Substitutions in a nanobody directed at a Cupriavidus BON domain-containing protein

The starting design is a nanobody (VHH) that lays its CDR loops and one framework face against a helix of a BON domain-containing protein from Cupriavidus. All structures and binding effects described here are computed predictions, not measurements.

Target sequence: MATQNYFGYVVRGSARPLADALFEASVSVERDGQTVILSGPLGSHRTLERAMAEGIAWGKVWIDMRELGYTDIRGSQRKTGLRTN

Starting design: QLQLVESGGGLVQPGGSLRLSCEASGFTSSRNPVGWYRQAPGKQRELVAFISSGGSSGYADSVKGRFTISRDNAKNTVYLQMNSLRPEDTAIYYCATLRYRSPYSRDRVTYWGKGTPVTVSS

Predicted complex (target, then binder):
Amino acid sequence: MATQNYFGYVVRGSARPLADALFEASVSVERDGQTVILSGPLGSHRTLERAMAEGIAWGKVWIDMRELGYTDIRGSQRKTGLRTN
Amino acid sequence: QLQLVESGGGLVQPGGSLRLSCEASGFTSSRNPVGWYRQAPGKQRELVAFISSGGSSGYADSVKGRFTISRDNAKNTVYLQMNSLRPEDTAIYYCATLRYRSPYSRDRVTYWGKGTPVTVSS
């Protein structure tokens, strides 16, 4: 199990062994000691480390998407922040 | 150019259903997370549902069991099926996506649709 702090959340990536020497990724996301989301199965990977990393990555994306909703309306309509091409 | 276009909003009675669509152009939506958000007048915009690049979904507690997010890769479209609608679901619904600038960076660009209004009224 791998654990990271991210924007005030605790992200816990997990791996479950599968029959074909693969590992099933999953993640839990907590805030203030309460589980906010459990991902369920996120796919299989050849190593425990890759499965846990995938879980962490998914959890961070979930947090990014949730926090994006809290952005002020004036900042919600944008294309890339880059100059034209 | 990355564009998102929402459709499917309208007026519906309580208990009714609507299916919203978010069609992407300029990118393959299956490679990016896509979220549905809503904002009622005077309220903060909230994430309602999202679908990851790998196809897994998550929901706000207020809509669990009533709303379903799904993806049709052949049409490059993400859907929000809204069932058992309530007056408090009245809002402008937006879809949005994140594109990370590299696989090793949390630098990201966000794209929003213009929104599709949903009114649930008796």
């Amino acid at each position: 199990m791998a654990t990271q702090n991210y924007f005030g959340y605790v992200v816990r990536g997990s791996a479950r062994p599968l029959a074909d020497a693969l590992f099933e990724a999953s993640v839990s996301v907590e805030r203030d000691g309460q589980t906010v989301i459990l991902s369920g199965p996120l796919g299989s990977h050849r190593t425990l480390e890759r499965a846990m990393a995938e879980g962490i990555a998914w959890g961070k994306v979930w947090i990014d998407m949730r926090e994006l909703g809290y952005t002020d309306i004036r900042g919600s309509q944008r294309k890339t922040g880059l100059r034209t091409n | 150019q990355l564009q998102l276009v929402e459709s499917g909003g309208g007026l519906v009675q309580p208990g009714g259903s609507l299916r919203l669509s978010c069609e992407a152009s300029g990118f393959t939506s299956s490679r990016n997370p896509v979220g549905w958000y809503r904002q009622a007048p005077g309220k903060q915009r909230e994430l309602v549902a999202f679908i990851s690049s790998g196809g897994s979904s998550g929901y706000a507690d207020s809509v669990k069991g009533r709303f379903t997010i799904s993806r049709d890769n052949a049409k490059n479209t993400v859907y929000l099926q809204m069932n058992s609608l309530r007056p408090e679901d009245t809002a402008i619904y937006y879809c949005a996506t994140l594109r990370y600038r590299s696989p090793y960076s949390r630098d990201r660009v966000t794209y929003w649709g213009k929104g599709t209004p949903v009114t649930v009224s008796s």

Numbering is sequential along each chain, not by an antibody scheme, and residues are the binder's unless labelled as the target's. P33, L47 and F50 cover target W58, V61, W62, M65 and R66, while Y37, Q44, L98, T110 and W112 lie along target D64 to Y70. Y37 hydrogen-bonds to the backbone of target M65, and Y100 to target D64. Each step modifies the reference, the best design so far, and is compared with it.

1. S52G and Y111F replace residues that graze target W58 and target K79 and T80, respectively. Predicted binding is about the same, and the reference stands. The pose shifts and neither new residue holds a contact, suggesting that these hydroxyls contribute little.

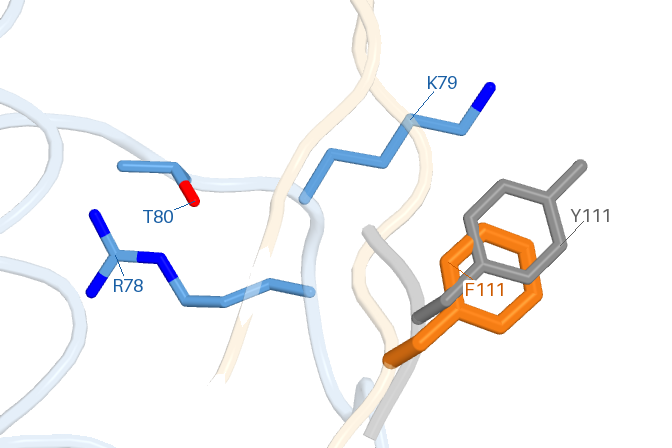
Y111F beside target R78, K79 and T80, with the old side chain gray, the new one orange and target residues blue. In every panel, a dashed line is a polar contact in that particular model; only those that persist from model to model count as bonds in the text.

2. S52M lengthens the serine near target W58, and R106I replaces an arginine with no lasting contact. Affinity is expected to change little, so neither is kept. In a shifted pose, M52 meets target W58 and V61 and S56 hydrogen-bonds to target W58, without evident benefit.

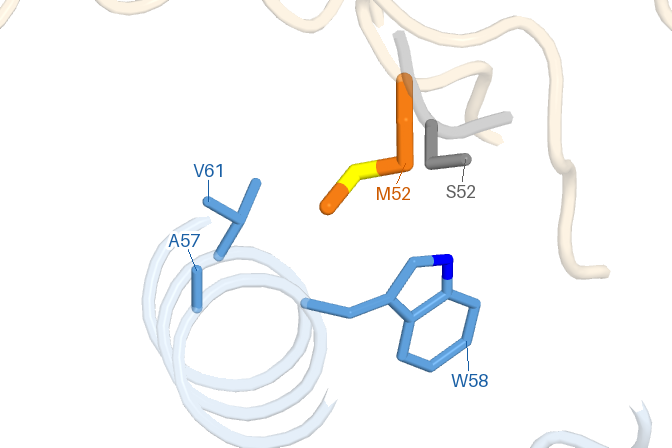
S52M beside target A57, W58 and V61.

3. S52D and R108I alter residues that brush target W58 and D64, respectively. The variant comes out behind in the prediction and is dropped. It has no reliable pose, but adding an acid and removing a base may be unfavorable near this aromatic and acidic patch.

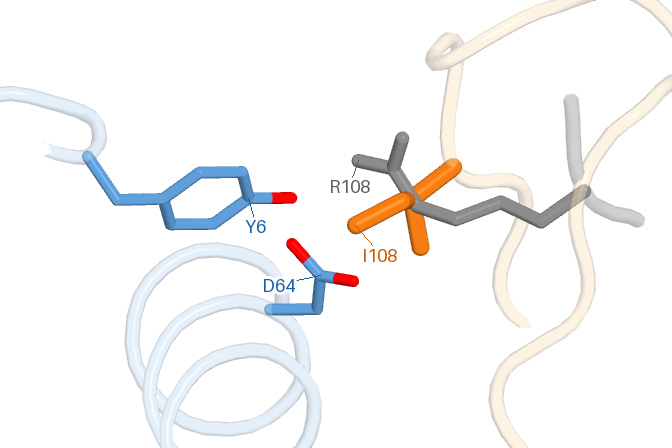
R108I laid onto the reference pose, near target Y6 and D64.

4. F50Y adds a hydroxyl to the ring against target W58 and W62, while Y100L replaces the partner of target V61 and D64. The pair is predicted to weaken binding and is set aside. Placement is uncertain; a buried hydroxyl or a lost hydrogen bond could be responsible.

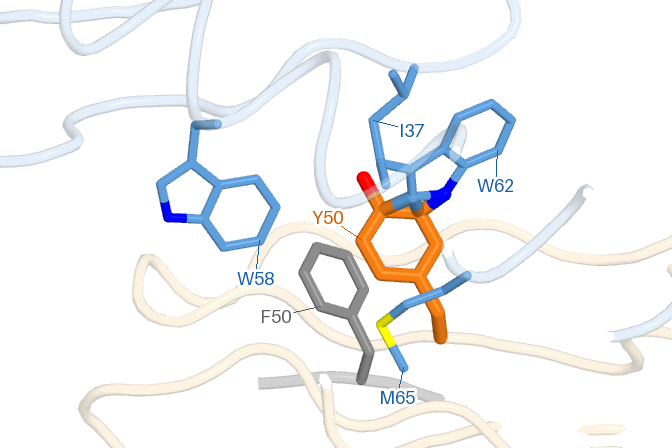
F50Y among target I37, W58, W62 and M65.

5. G35N and S52G change residues lightly touching target M65 and W58, respectively. They are expected to hurt and are not kept. No dependable pose emerges, but S52G is tolerated in step 1, making crowding by N35 the likelier cause.

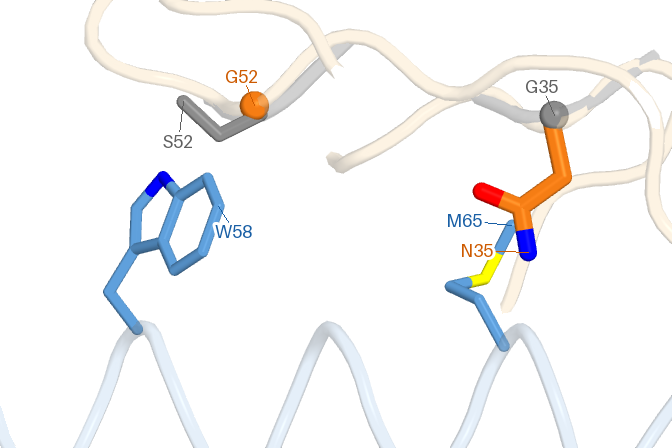
G35N and S52G laid onto the reference pose, near target W58 and M65.

6. V109E replaces a valine with no stable contact, and T110A trims a residue against target L68. The pair is expected to enhance affinity and enters the reference. A110 stays on target L68 and E109 meets target K79, possibly aided by their opposite charges. R45 and Y94 also reach target I73, and R45 hydrogen-bonds to the backbone of target G69.

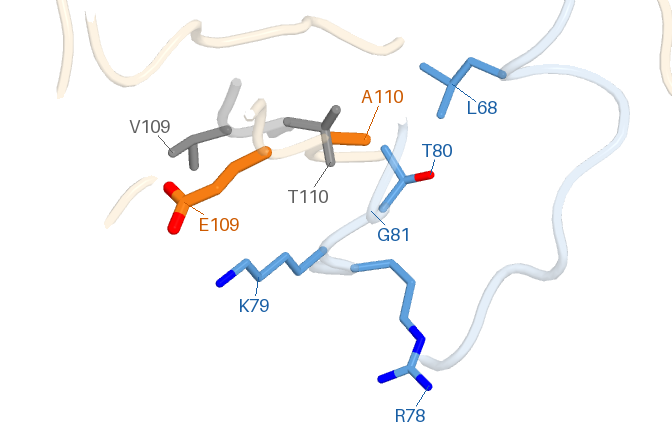
T110A and V109E beside target L68 and R78 to G81.

7. S52D puts an acid at the edge of target W58, and Y100I replaces the tyrosine hydrogen-bonded to target D64. This is predicted to diminish binding sharply, and the reference holds. The pose is unresolved, but isoleucine cannot supply that bond, and D52 may add to the cost.

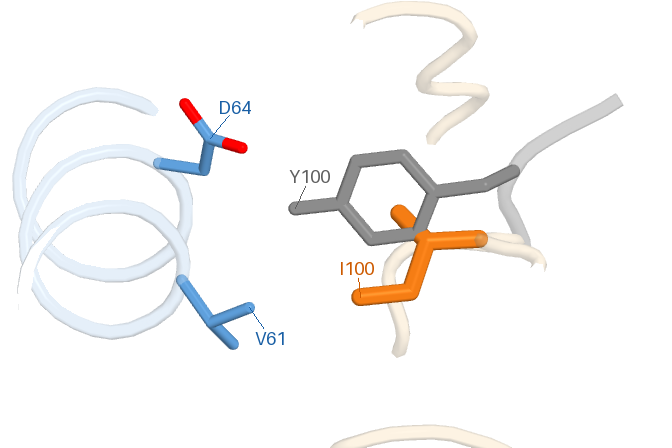
Y100I laid onto the reference pose, near target V61 and D64.

8. R108T removes an arginine that now salt-bridges target D64 and touches target L82, while A110W enlarges the residue on target L68. The pair is expected to reduce affinity and is dropped. With no trustworthy pose, both the lost charge and the added bulk remain plausible causes.

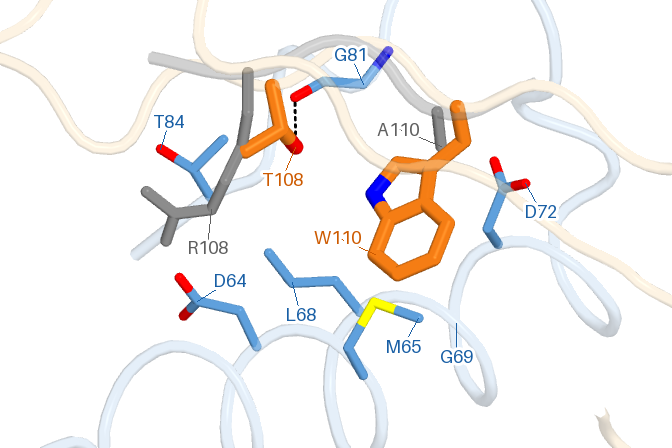
A110W and R108T near target D64, M65, L68 and G69.

9. A96K replaces an alanine skimming target M65 and L68, and R106W an arginine now salt-bridged to target D64 and resting on target T84. The variant comes out far behind in the prediction and is discarded. Its placement is unclear, though it may both bury a lysine and forfeit a useful ion pair.

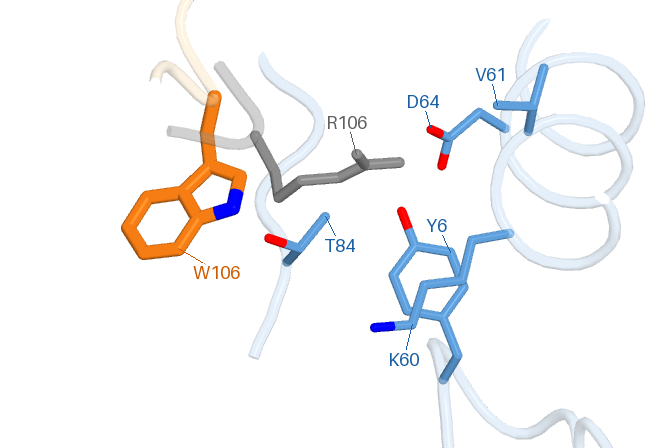
R106W laid onto the reference pose, near target Y6, D64 and T84.

10. L98I reshapes the residue on target D64, M65 and L68, and R108Y replaces the arginine engaging target D64 and L82. Together they are predicted to strengthen binding greatly, and both are carried forward. I98 touches target M65, Y108 lies against target D64, and Y100 regains target V61. Target K79 loses its E109 contact but is also no longer close to the like-charged R101. Better fit and less repulsion may explain the gain, which cannot be assigned to either substitution.

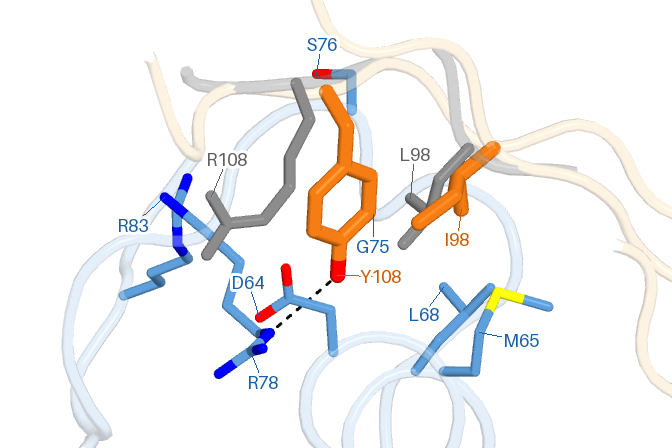
R108Y and L98I near target D64, M65 and L68.

11. I98P replaces the isoleucine on target M65, and D107P an aspartate without a persistent contact. The prolines are expected to hurt and are not adopted. P98 meets target M65 and L68 and P107 meets target D64, but the pose moves, parting Q44, S56 and Y100 from target Y70, W58 and V61, respectively. A stiffened CDR3 may fit less well.

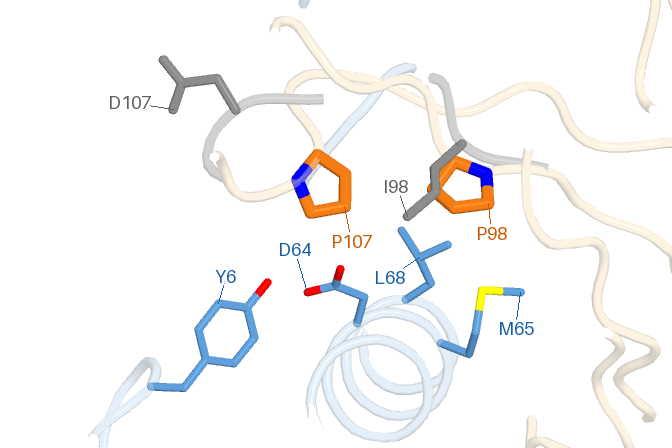
I98P and D107P near target D64, M65 and L68, with the old binder laid onto the new pose.

12. S56D changes the serine now against target W58, alongside D107P at the free aspartate. The pair is predicted to weaken binding, leaving the reference in place. The binder shifts: D56 meets target L42, P107 meets target D64 and L82, and Y108 leaves target D64. The proline shared with step 11 is a suspect, though untested alone.

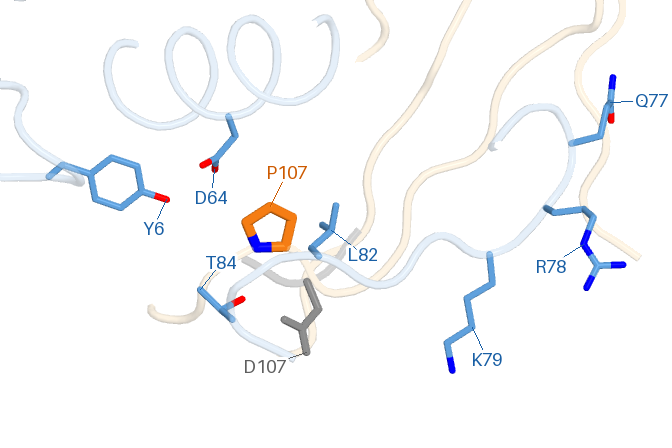
D107P near target Y6, D64 and L82.

13. S57T alters a serine grazing target S39 and W58, and D107N neutralizes the free aspartate. The variant comes out level in the prediction and is not retained. N107 reaches target L82 and S56 trades packing for a hydrogen bond with target W58, while T57 stays peripheral. Both positions seem to tolerate conservative changes.

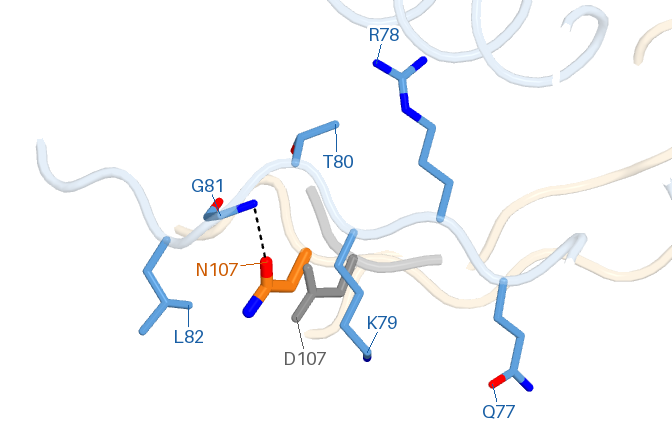
D107N beside target Q77 to L82.

14. G35R and S57H enlarge residues in faint contact with target M65 and with target S39 and W58, respectively. They are expected to reduce affinity severely and are rejected. No clear pose results, but as in step 5, position 35 may lack room for the side chain.

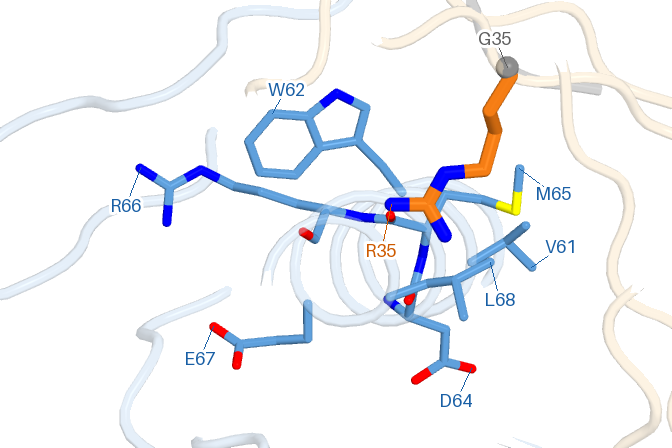
G35R laid onto the reference pose, near target V61, M65 and L68.

15. Y100R replaces the tyrosine on target V61 and D64, and A110S adds a hydroxyl beside target L68. The pair is predicted to diminish binding markedly and is dropped. S110 keeps its contact and R100 salt-bridges target D64, but R106 loses its bonds to target Y6 and D64. The two arginines may compete for one carboxylate.

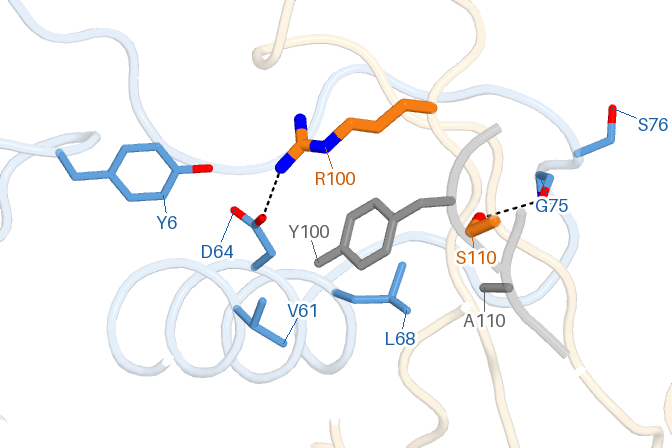
A110S and Y100R near target Y6, V61, D64 and L68.

16. F50Y modifies the ring among target W58, V61, W62 and M65, and Y100W enlarges the partner of target V61 and D64. The variant falls far behind in the prediction and is set aside. Its pose is uncertain; as in step 4, a hydroxyl in nonpolar surroundings or the loss of Y100 could account for this.

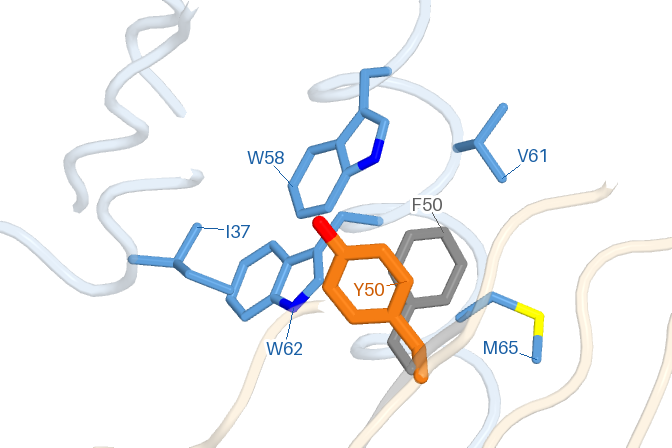
F50Y laid onto the reference pose, among target W58, V61, W62 and M65.

17. F50M replaces that same ring, and S57T the serine bordering target S39 and W58. The pair is predicted to boost binding and joins the reference. M50 keeps the phenylalanine's partners, T57 also brushes target L42, and S56 settles against that leucine, hydrogen-bonding to its backbone. Since S57T shows no benefit in step 13, a closer fit by the flexible methionine is the likelier, though unproven, explanation.

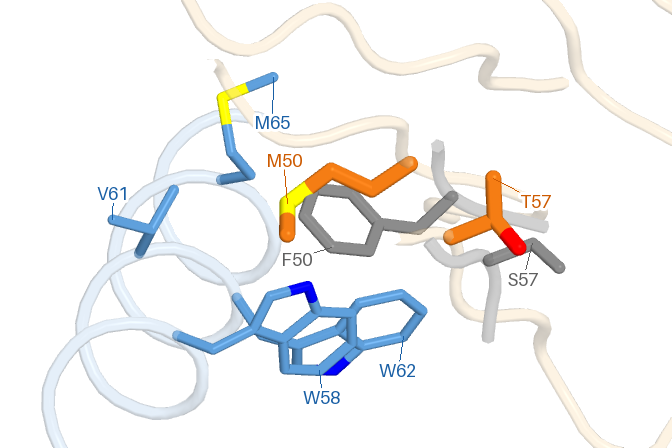
F50M and S57T near target W58, V61, W62 and M65.

The best design is that of step 17, which carries F50M, S57T, L98I, R108Y, V109E and T110A. It comes out far ahead of the start in the prediction, with a confidently modelled interface.

Final design: QLQLVESGGGLVQPGGSLRLSCEASGFTSSRNPVGWYRQAPGKQRELVAMISSGGSTGYADSVKGRFTISRDNAKNTVYLQMNSLRPEDTAIYYCATIRYRSPYSRDYEAYWGKGTPVTVSS

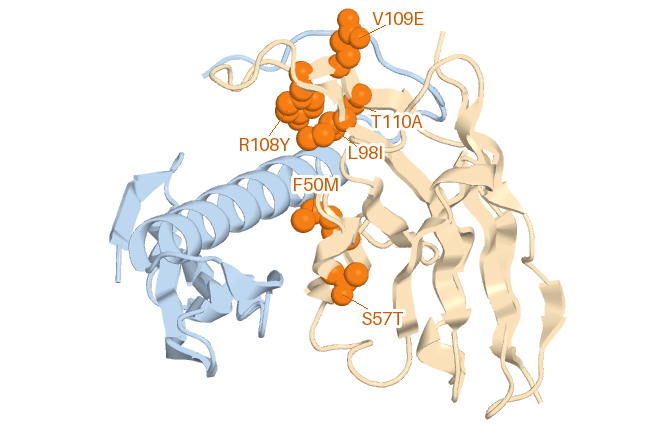
The final complex, with the target pale blue, the binder pale orange and side chains that differ from the start as orange spheres.

The predictions favor a nonpolar surface fitted to the target helix: L47, M50 and I98 around target M65, with M50 also covering target W58, V61 and W62, and a small A110 with W112 on target L68. Y37 anchors the helix backbone. Target D64 is best served by a hydrogen bond from Y100, a salt bridge from R106 and packing from Y108, while S56 holds the backbone of target L42.

The predictions disfavor larger residues at G35, tyrosine at binder position 50, aspartate at 52, proline at 107 and every tested replacement of Y100. Because substitutions come in pairs, these preferences are inferences from recurring patterns.